# Minibinder design against a DUF3343 protein

The target is a DUF3343 domain-containing protein from Dehalobacterium formicoaceticum.

Target sequence: MTLENSYCVVIACGNTHVAMKVQKILNERGFNVFMMPTLRKIAAGCGLSIRFSSDELSNIQKSVYEMSIEPSLHQFYKVETNMGKYKVSQIG

Starting binder sequence: GLSQKELAKLALKILNGKADDDEVKLYEVYDYAYNLIHSLSKEKRKKLFKEYGVDDDDFSSKSAYEVQEKIADKYKDKPEELLKIVKAQ

Computed backbone of the complex, before any changes:
Amino acid sequence: MTLENSYCVVIACGNTHVAMKVQKILNERGFNVFMMPTLRKIAAGCGLSIRFSSDELSNIQKSVYEMSIEPSLHQFYKVETNMGKYKVSQIG
Amino acid sequence: GLSQKELAKLALKILNGKADDDEVKLYEVYDYAYNLIHSLSKEKRKKLFKEYGVDDDDFSSKSAYEVQEKIADKYKDKPEELLKIVKAQ
């Protein structure tokens, strides 16, 4: 599988505090996540997103739900990359 | 290398348009290293970890970040070479 034909998931965070808190807790729980600038196609409050592999989606969603953060402050998006172009769709 | 907190602050600095070219290159090499690790099959990832002196069959978060940091350090002055490796996966 090439990078051009893969997909990942991002958590678009409503503010910087939420983004850093979520990243810290996910790392402490053993998940491999990466902080990135929010993609231009995503309407988000702070411009920081947390990227991770689609293989971890259901476990990370469960973990984030257990953090009891206001739902509007974290939204999940699927990011599909094809030929240097990307498609974004909300999945939670 | 950068801590996860320092890397997050670097991402924010880039978003705000305050990072210089060297800081952007540094962020990019961490980005590419992450992509390399997480694009590989389990067997290839184990080989990669071993190449960087990390023996962890469970690919723990701590071990994965250690490998990412080591890859980023190796390619900090040549991110385009790392990008080629990532694209070849």

All structures and effects on binding described here are computed rather than measured, and they may be mistaken.

## Binder helices 1, 2 and 4

The first mutant combines Lys9Arg in binder helix 1 with Ala64Leu in helix 4, and it ranks worse than the starting design. One mutation keeps a positive charge, while the other adds hydrophobic bulk. Neither design settles into a reliable position on the target, so there are no contacts to explain the difference.

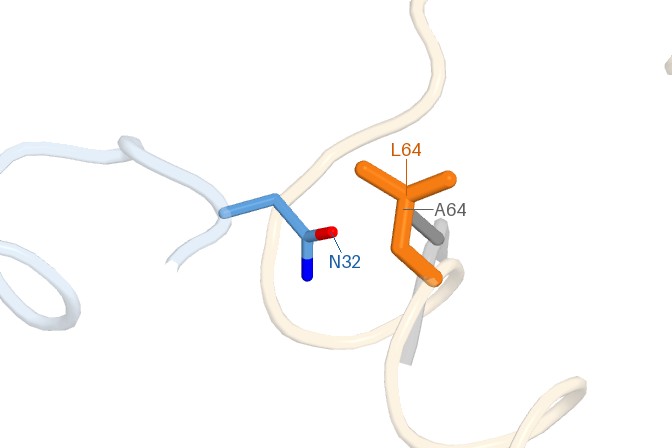
Binder mutation Ala64Leu near target Asn32, with the old side chain in gray, the new one in orange and target residues in blue. Here and below, any dashes link polar atoms that lie close in one sampled model; only those that persist from model to model count as bonds in the text.

Leu7Tyr and Ala8Ile, made together in helix 1, are predicted to be damaging. Both enlarge a side chain, but the binder's placement remains uncertain and the decline cannot be assigned to either.

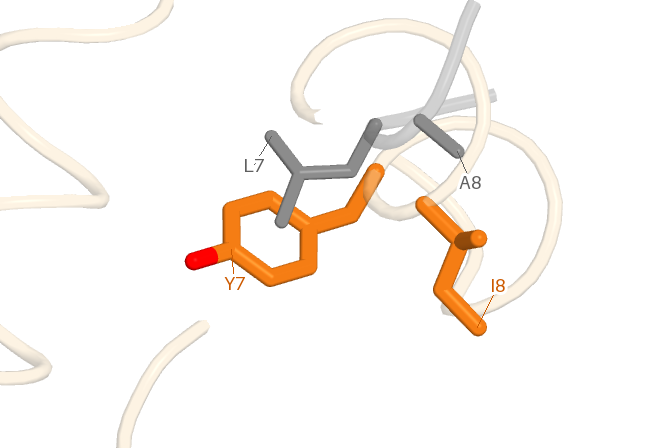
Leu7Tyr and Ala8Ile, with the old binder laid onto the new pose and no target residue close enough to draw.

With Tyr27Val in helix 2, the binder is predicted to bind more weakly. A short, branched side chain replaces an aromatic ring and its hydroxyl, though without a dependable model of the complex it is unclear what interaction is lost.

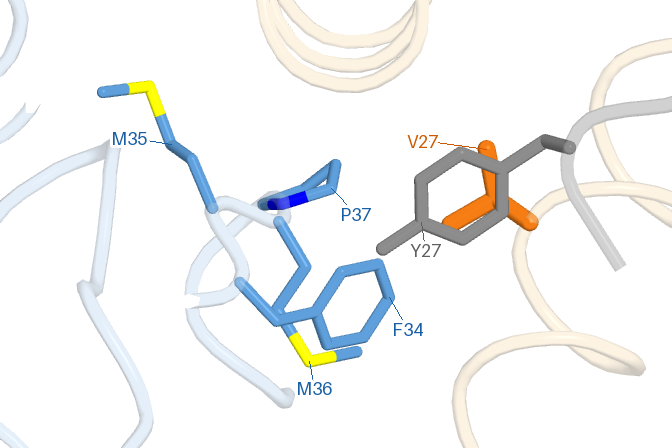
Tyr27Val beside target Phe34, Met35, Met36 and Pro37.

Tyr34Glu, further along helix 2, also ranks worse. It trades a broad aromatic surface for a flexible, negatively charged side chain. The binding mode is still unresolved, and the starting design remains the best design so far.

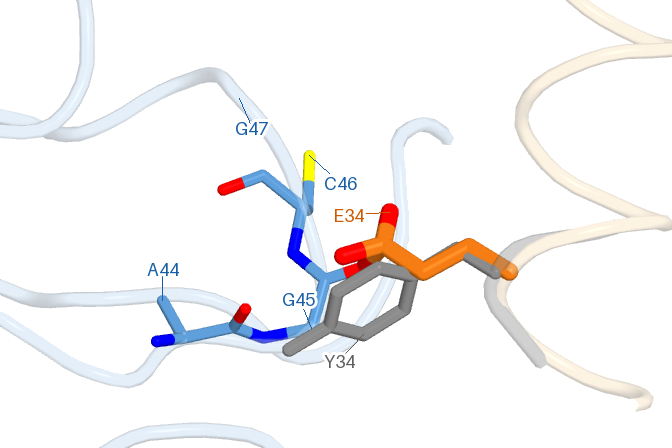
Tyr34Glu with target Ala44, Gly45, Cys46 and Gly47, the old binder laid onto the new pose.

## Around target Asn32 and Arg51

The mutant carrying Ser61Ala in helix 4 and Lys87Arg in helix 5 is predicted to bind more tightly, and it becomes the best design so far. The binder now has a well-defined position, with its Ala61 resting against target Gly30, Phe31 and Asn32. Binder Arg87 makes no lasting contact with the target. A methyl group may fit this close approach to a target loop better than a hydroxyl that needs a hydrogen-bond partner, and alanine also favors a helix. That makes Ala61 the likelier contributor, but the mutations are not tested apart.

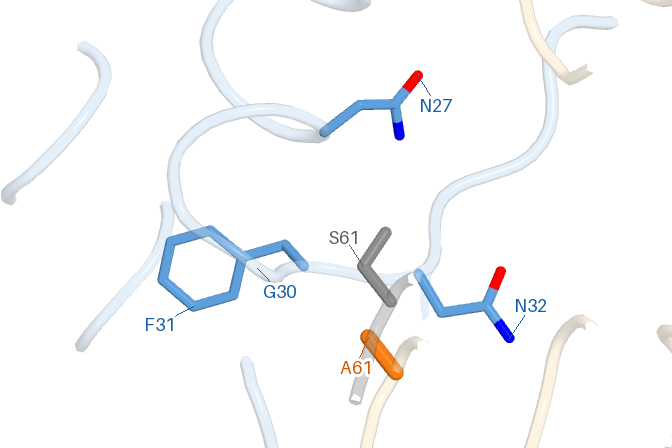
Ser61Ala beside target Asn27, Gly30, Phe31 and Asn32.

Ala64Lys in helix 4 is predicted to be tolerated, with essentially no change in rank, and is not kept. Both alanine and lysine touch target Asn32. The longer side chain finds no new partner, which suggests that its charged tip can stay in solvent.

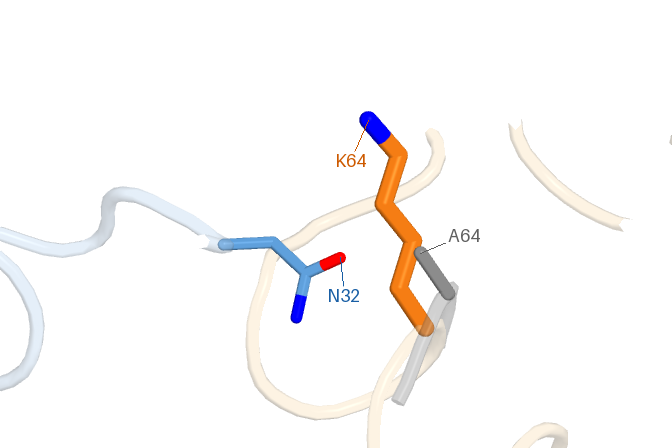
Ala64Lys next to target Asn32.

Asn35Leu in helix 2 ranks far worse. In the best design so far, binder Asn35 forms a hydrogen bond with target Arg51. Leucine is similar in size but cannot accept that bond, and the mutant no longer docks in a reliable way. The likely lesson is that the arginine needs a polar partner here.

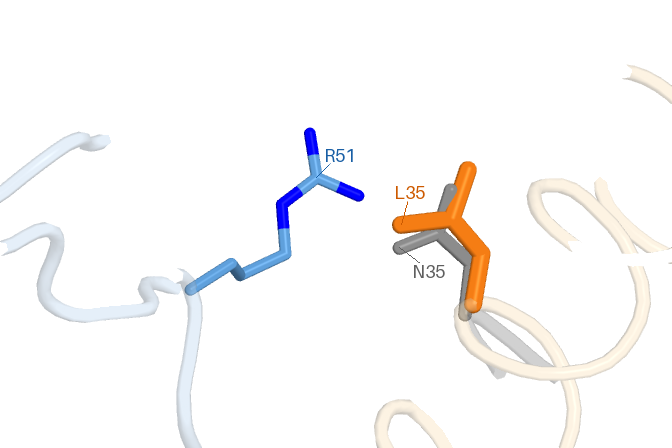
Asn35Leu next to target Arg51.

Pairing Ser39Phe in helix 2 with Ala61Leu in helix 4 is predicted to weaken binding. Binder Ser39 has no consistent target contact to lose, whereas Ala61 lies against target Gly30, Phe31 and Asn32. With both enlarged, the binder's position becomes uncertain. Leucine may be too large for the space against that loop, although the new phenylalanine could also be responsible.

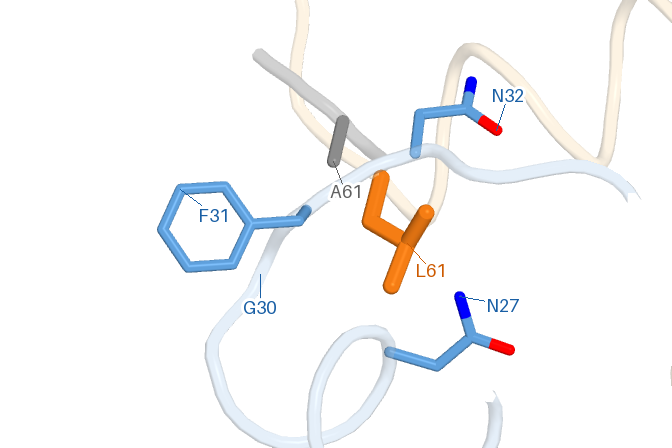
Ala61Leu beside target Asn27, Gly30, Phe31 and Asn32.

## Target Pro37, Met20 and the strand around Phe34

Leu15Ala in helix 1 is predicted to be advantageous and is carried forward. The leucine touches target Gly47 and Leu48, while the alanine meets target Pro37 instead. Binder Ile14 and Tyr27 also come into contact with that proline. Removing bulk seems to let this part of the binder settle closer to Pro37, outweighing the contacts given up.

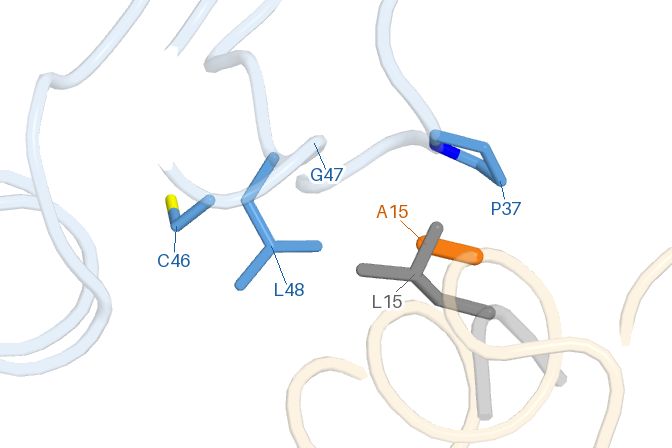
Leu15Ala among target Pro37, Cys46, Gly47 and Leu48.

A mutant with both Tyr34Lys and Asn35Phe in helix 2 is predicted to bind far more weakly. Binder Tyr34 lies against target Asn32, Val33, Phe34 and Arg51 and hydrogen-bonds to the backbone of Asn32, while binder Asn35 bonds to Arg51. The mutations remove the aromatic ring and the amide together, and the complex loses its defined arrangement. This pair alone cannot show which loss matters more.

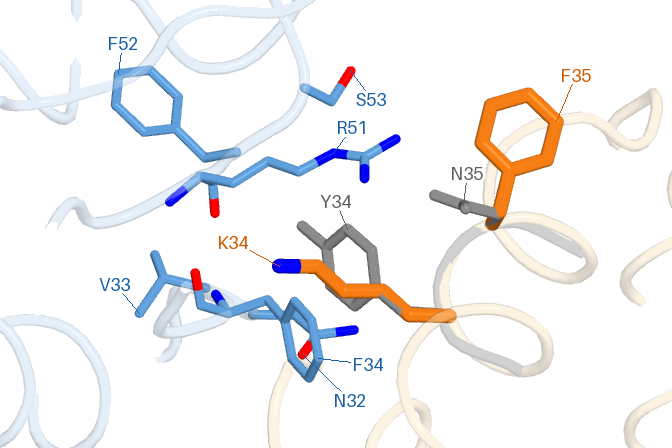
Tyr34Lys and Asn35Phe near target Asn32, Val33, Phe34 and Arg51, with the mutant laid onto the earlier design's pose.

Ala8Arg in helix 1 ranks worse. Like alanine, the arginine contacts target Met20 and Met35, and there are even new contacts elsewhere, from binder Ala11 to target Pro37 and from binder Tyr27 to target Met36. The contacts therefore do not explain the decline. One possibility is that a long, charged side chain is poorly accommodated beside these nonpolar methionines.

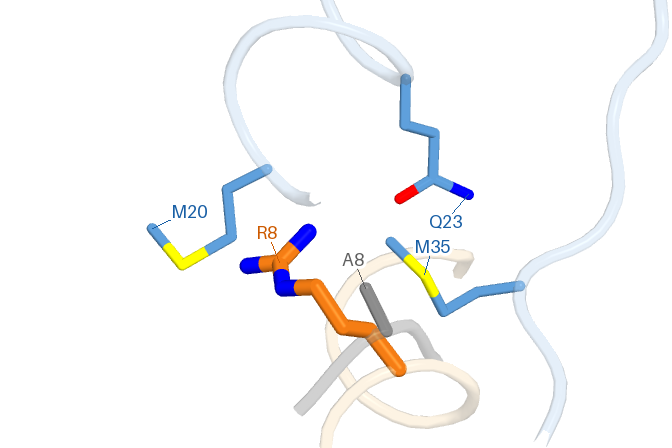
Ala8Arg beside target Met20, Gln23 and Met35.

On its own, Tyr34Lys is predicted to be severely damaging. Even with binder Asn35 intact, the binder has no dependable placement once the tyrosine is gone. Lysine cannot reproduce the ring's flat contact with the target from Asn32 to Phe34, and it would bring a positive charge near target Arg51. Since glutamate also fares worse in the starting design, losing the ring and its hydroxyl is a more consistent explanation than charge repulsion alone.

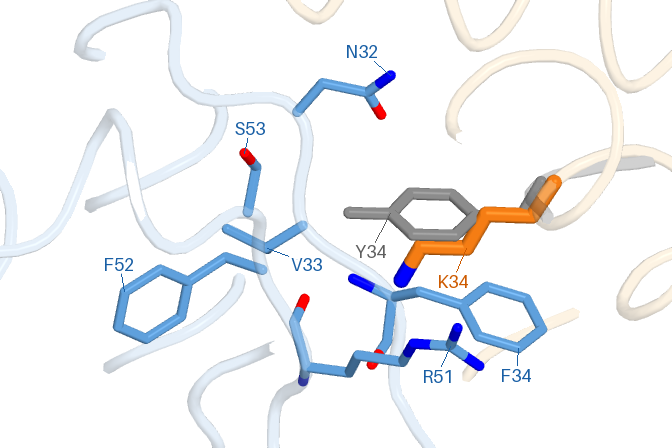
Tyr34Lys near target Asn32, Val33, Phe34 and Arg51, with the mutant laid onto the earlier design's pose.

Ala8Lys in helix 1 together with Asn35His in helix 2 ranks far worse. The alanine's contact with target Met20 and Met35 and the asparagine's bond to target Arg51 are both disturbed, and no clear binding mode survives. Histidine can form hydrogen bonds, but its ring may not put an acceptor where the amide does. Each position has already proved sensitive on its own, so either mutation could contribute.

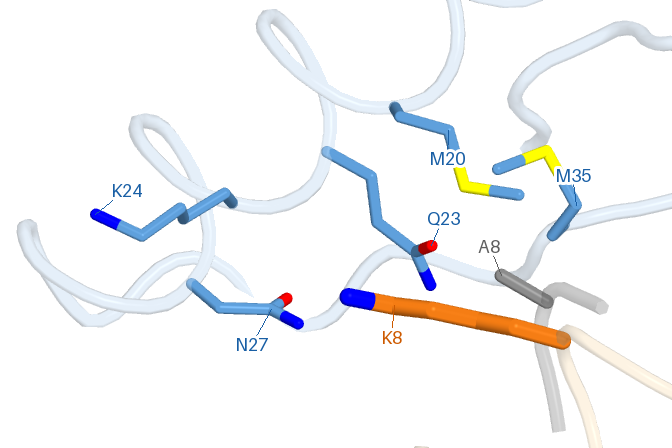
Ala8Lys beside target Met20, Gln23, Lys24, Asn27 and Met35.

With Asp31Ser in helix 2, binding is predicted to be weaker. Binder Asp31 touches target Phe34 and forms a salt bridge with target Arg51. Serine keeps the Phe34 contact but has no charge to pair with the arginine. A new contact between binder Ala15 and target Gly47 apparently does not make up for the lost salt bridge.

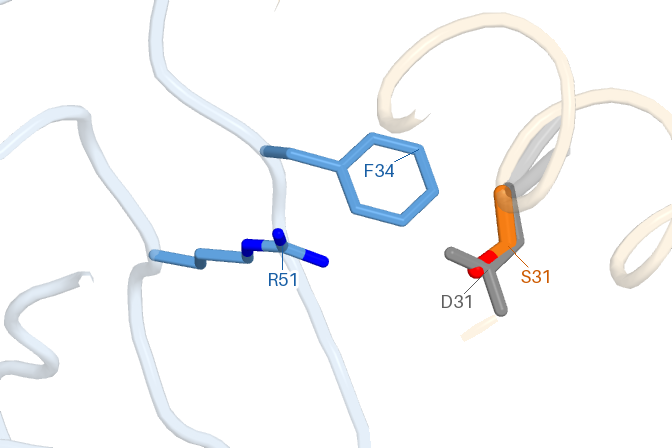
Asp31Ser beside target Phe34 and Arg51.

## The binder's C-terminal half and the target's loops

Asp58Asn, in the loop before helix 4, combined with Ala64Lys, ranks better, and both mutations enter the best design so far. Binder residue 58 has no persistent target contact in either form, and Lys64 touches target Asn32 just as alanine does. The visible gain is at binder Tyr65, which now hydrogen-bonds to target Asn27 and the backbone of target Phe31 and lies against Asn32. Ala64Lys alone makes no difference in an earlier design, so removing the loop's negative charge may help to position helix 4. However, Asp58Asn is never tested alone, and the benefit may need both.

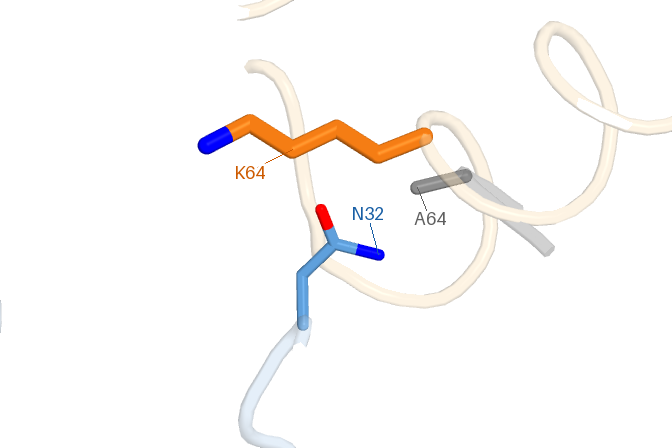
Ala64Lys next to target Asn32.

Lys84Glu in helix 5 leaves the ranking about where it was and is not adopted. Neither side chain has a sustained contact with the target, which probably explains why even a charge reversal is predicted to be tolerated.

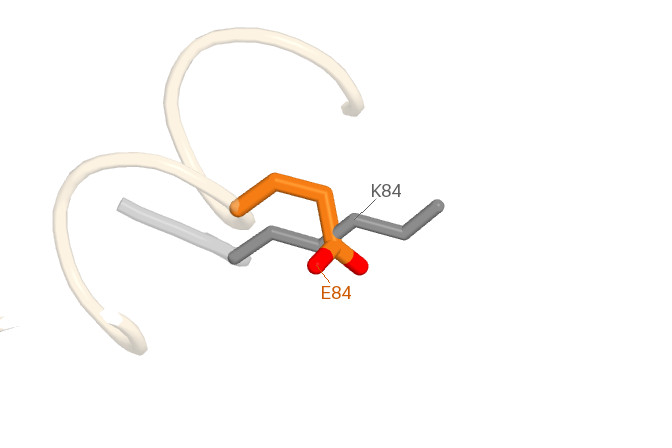
Lys84Glu, with no target residue close enough to draw.

Ala15Val in helix 1 is predicted to bind more tightly and is kept. Valine retains alanine's contact with target Pro37 and also reaches target Gly47 and Leu48, which the original leucine touched. Along the helix, binder Gln4 gains a contact with target Asn27 and binder Ala8 with target Gln23, while binder Ala11 leaves target Met36 and binder Ile14 leaves Pro37. Taken together, the three side chains tried at position 15 suggest a preferred size: leucine is too long to seat well, alanine leaves space unused, and valine spans the site.

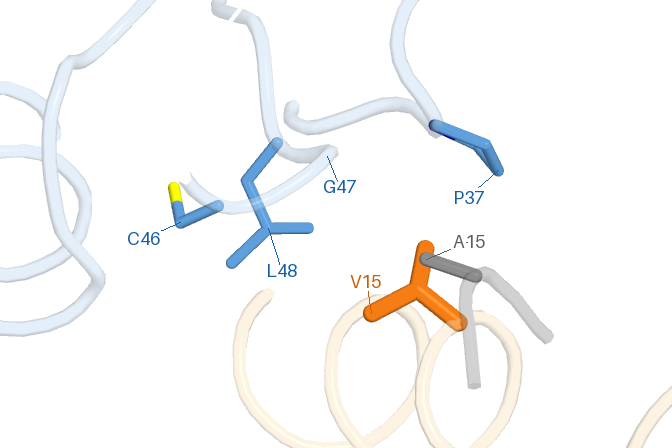
Ala15Val among target Pro37, Cys46, Gly47 and Leu48.

Tyr65Trp in helix 4 ranks worse. In the best design so far, binder Tyr65 hydrogen-bonds to the backbone of target Phe31 and Val33 and rests against Phe31 and Asn32. Tryptophan touches target Asn27 and Asn32 but makes none of those bonds, and binder Ala8 loses its contact with target Gln23. A hydroxyl that can both donate and accept hydrogen bonds seems more valuable here than a larger aromatic surface.

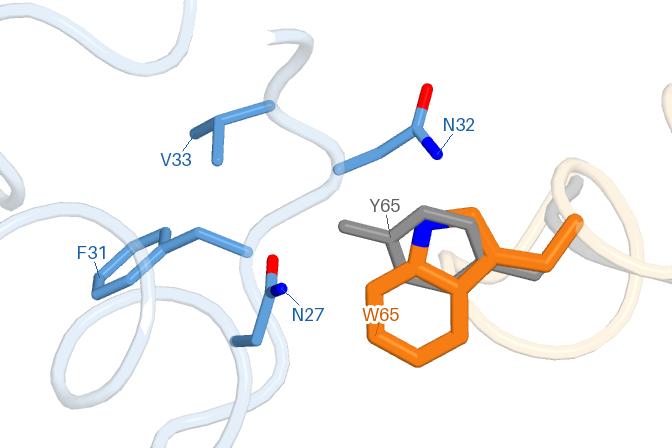
Tyr65Trp beside target Asn27, Phe31, Asn32 and Val33.

## The complex as a whole

The best design overall carries Leu15Val, Asp58Asn, Ser61Ala, Ala64Lys and Lys87Arg. It ranks far better than the starting design, and its interface is predicted with confidence.

Final binder sequence: GLSQKELAKLALKIVNGKADDDEVKLYEVYDYAYNLIHSLSKEKRKKLFKEYGVDDDNFSAKSKYEVQEKIADKYKDKPEELLKIVRAQ

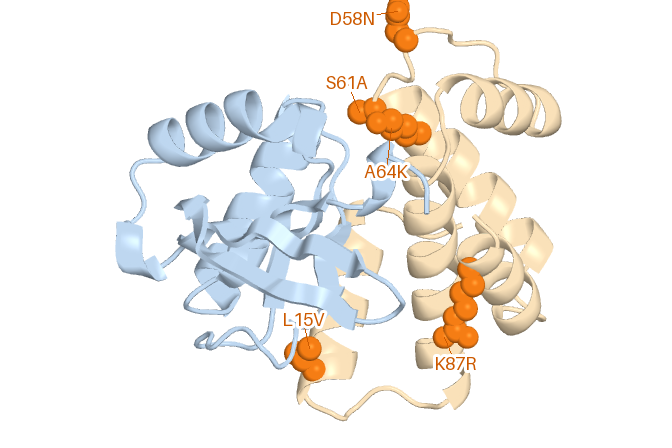
The final complex, with the target in pale blue, the binder in pale orange and side chains that differ from the start as orange spheres.

## What this target wants from a binder

The predictions favor an interface centered on target residues Phe31 to Met35 and on Arg51. Binder Tyr34 covers much of this surface and, in the final model, hydrogen-bonds to the backbone of target Asn32 and Arg51. Beside it, binder position 35 favors asparagine as a partner for Arg51. Aspartate is preferred to serine at binder position 31, although the final model shows only its contact with target Phe34 and not the earlier salt bridge. Binder Tyr27 lies against target Phe34 and Pro37 and bonds to the backbone of target Met35. Binder Tyr30 on target Phe34, His38 bonding to target Asn32 and Arg45 pairing with target Glu4 add support, but are untested by mutation.

Along binder helix 1, the predictions favor compact nonpolar side chains: alanine at position 8 against target Met20 and Met35, and valine at 15 against target Pro37, Gly47 and Leu48. Between them, the untested binder Ala11 meets target Met35, and Leu12 meets target Thr16, Met20 and Leu48. On helix 4, tyrosine is favored at 65 for its bonds to the target backbone. Alanine appears to suit position 61, though that evidence comes from paired mutations, and position 64 accepts alanine or lysine.

The changes predicted to be most damaging are lysine in place of binder Tyr34 and a hydrophobic replacement for binder Asn35. The predictions also argue against long, charged side chains at binder position 8, shrinking Tyr27, tryptophan at 65 and, less certainly, extra bulk at 61.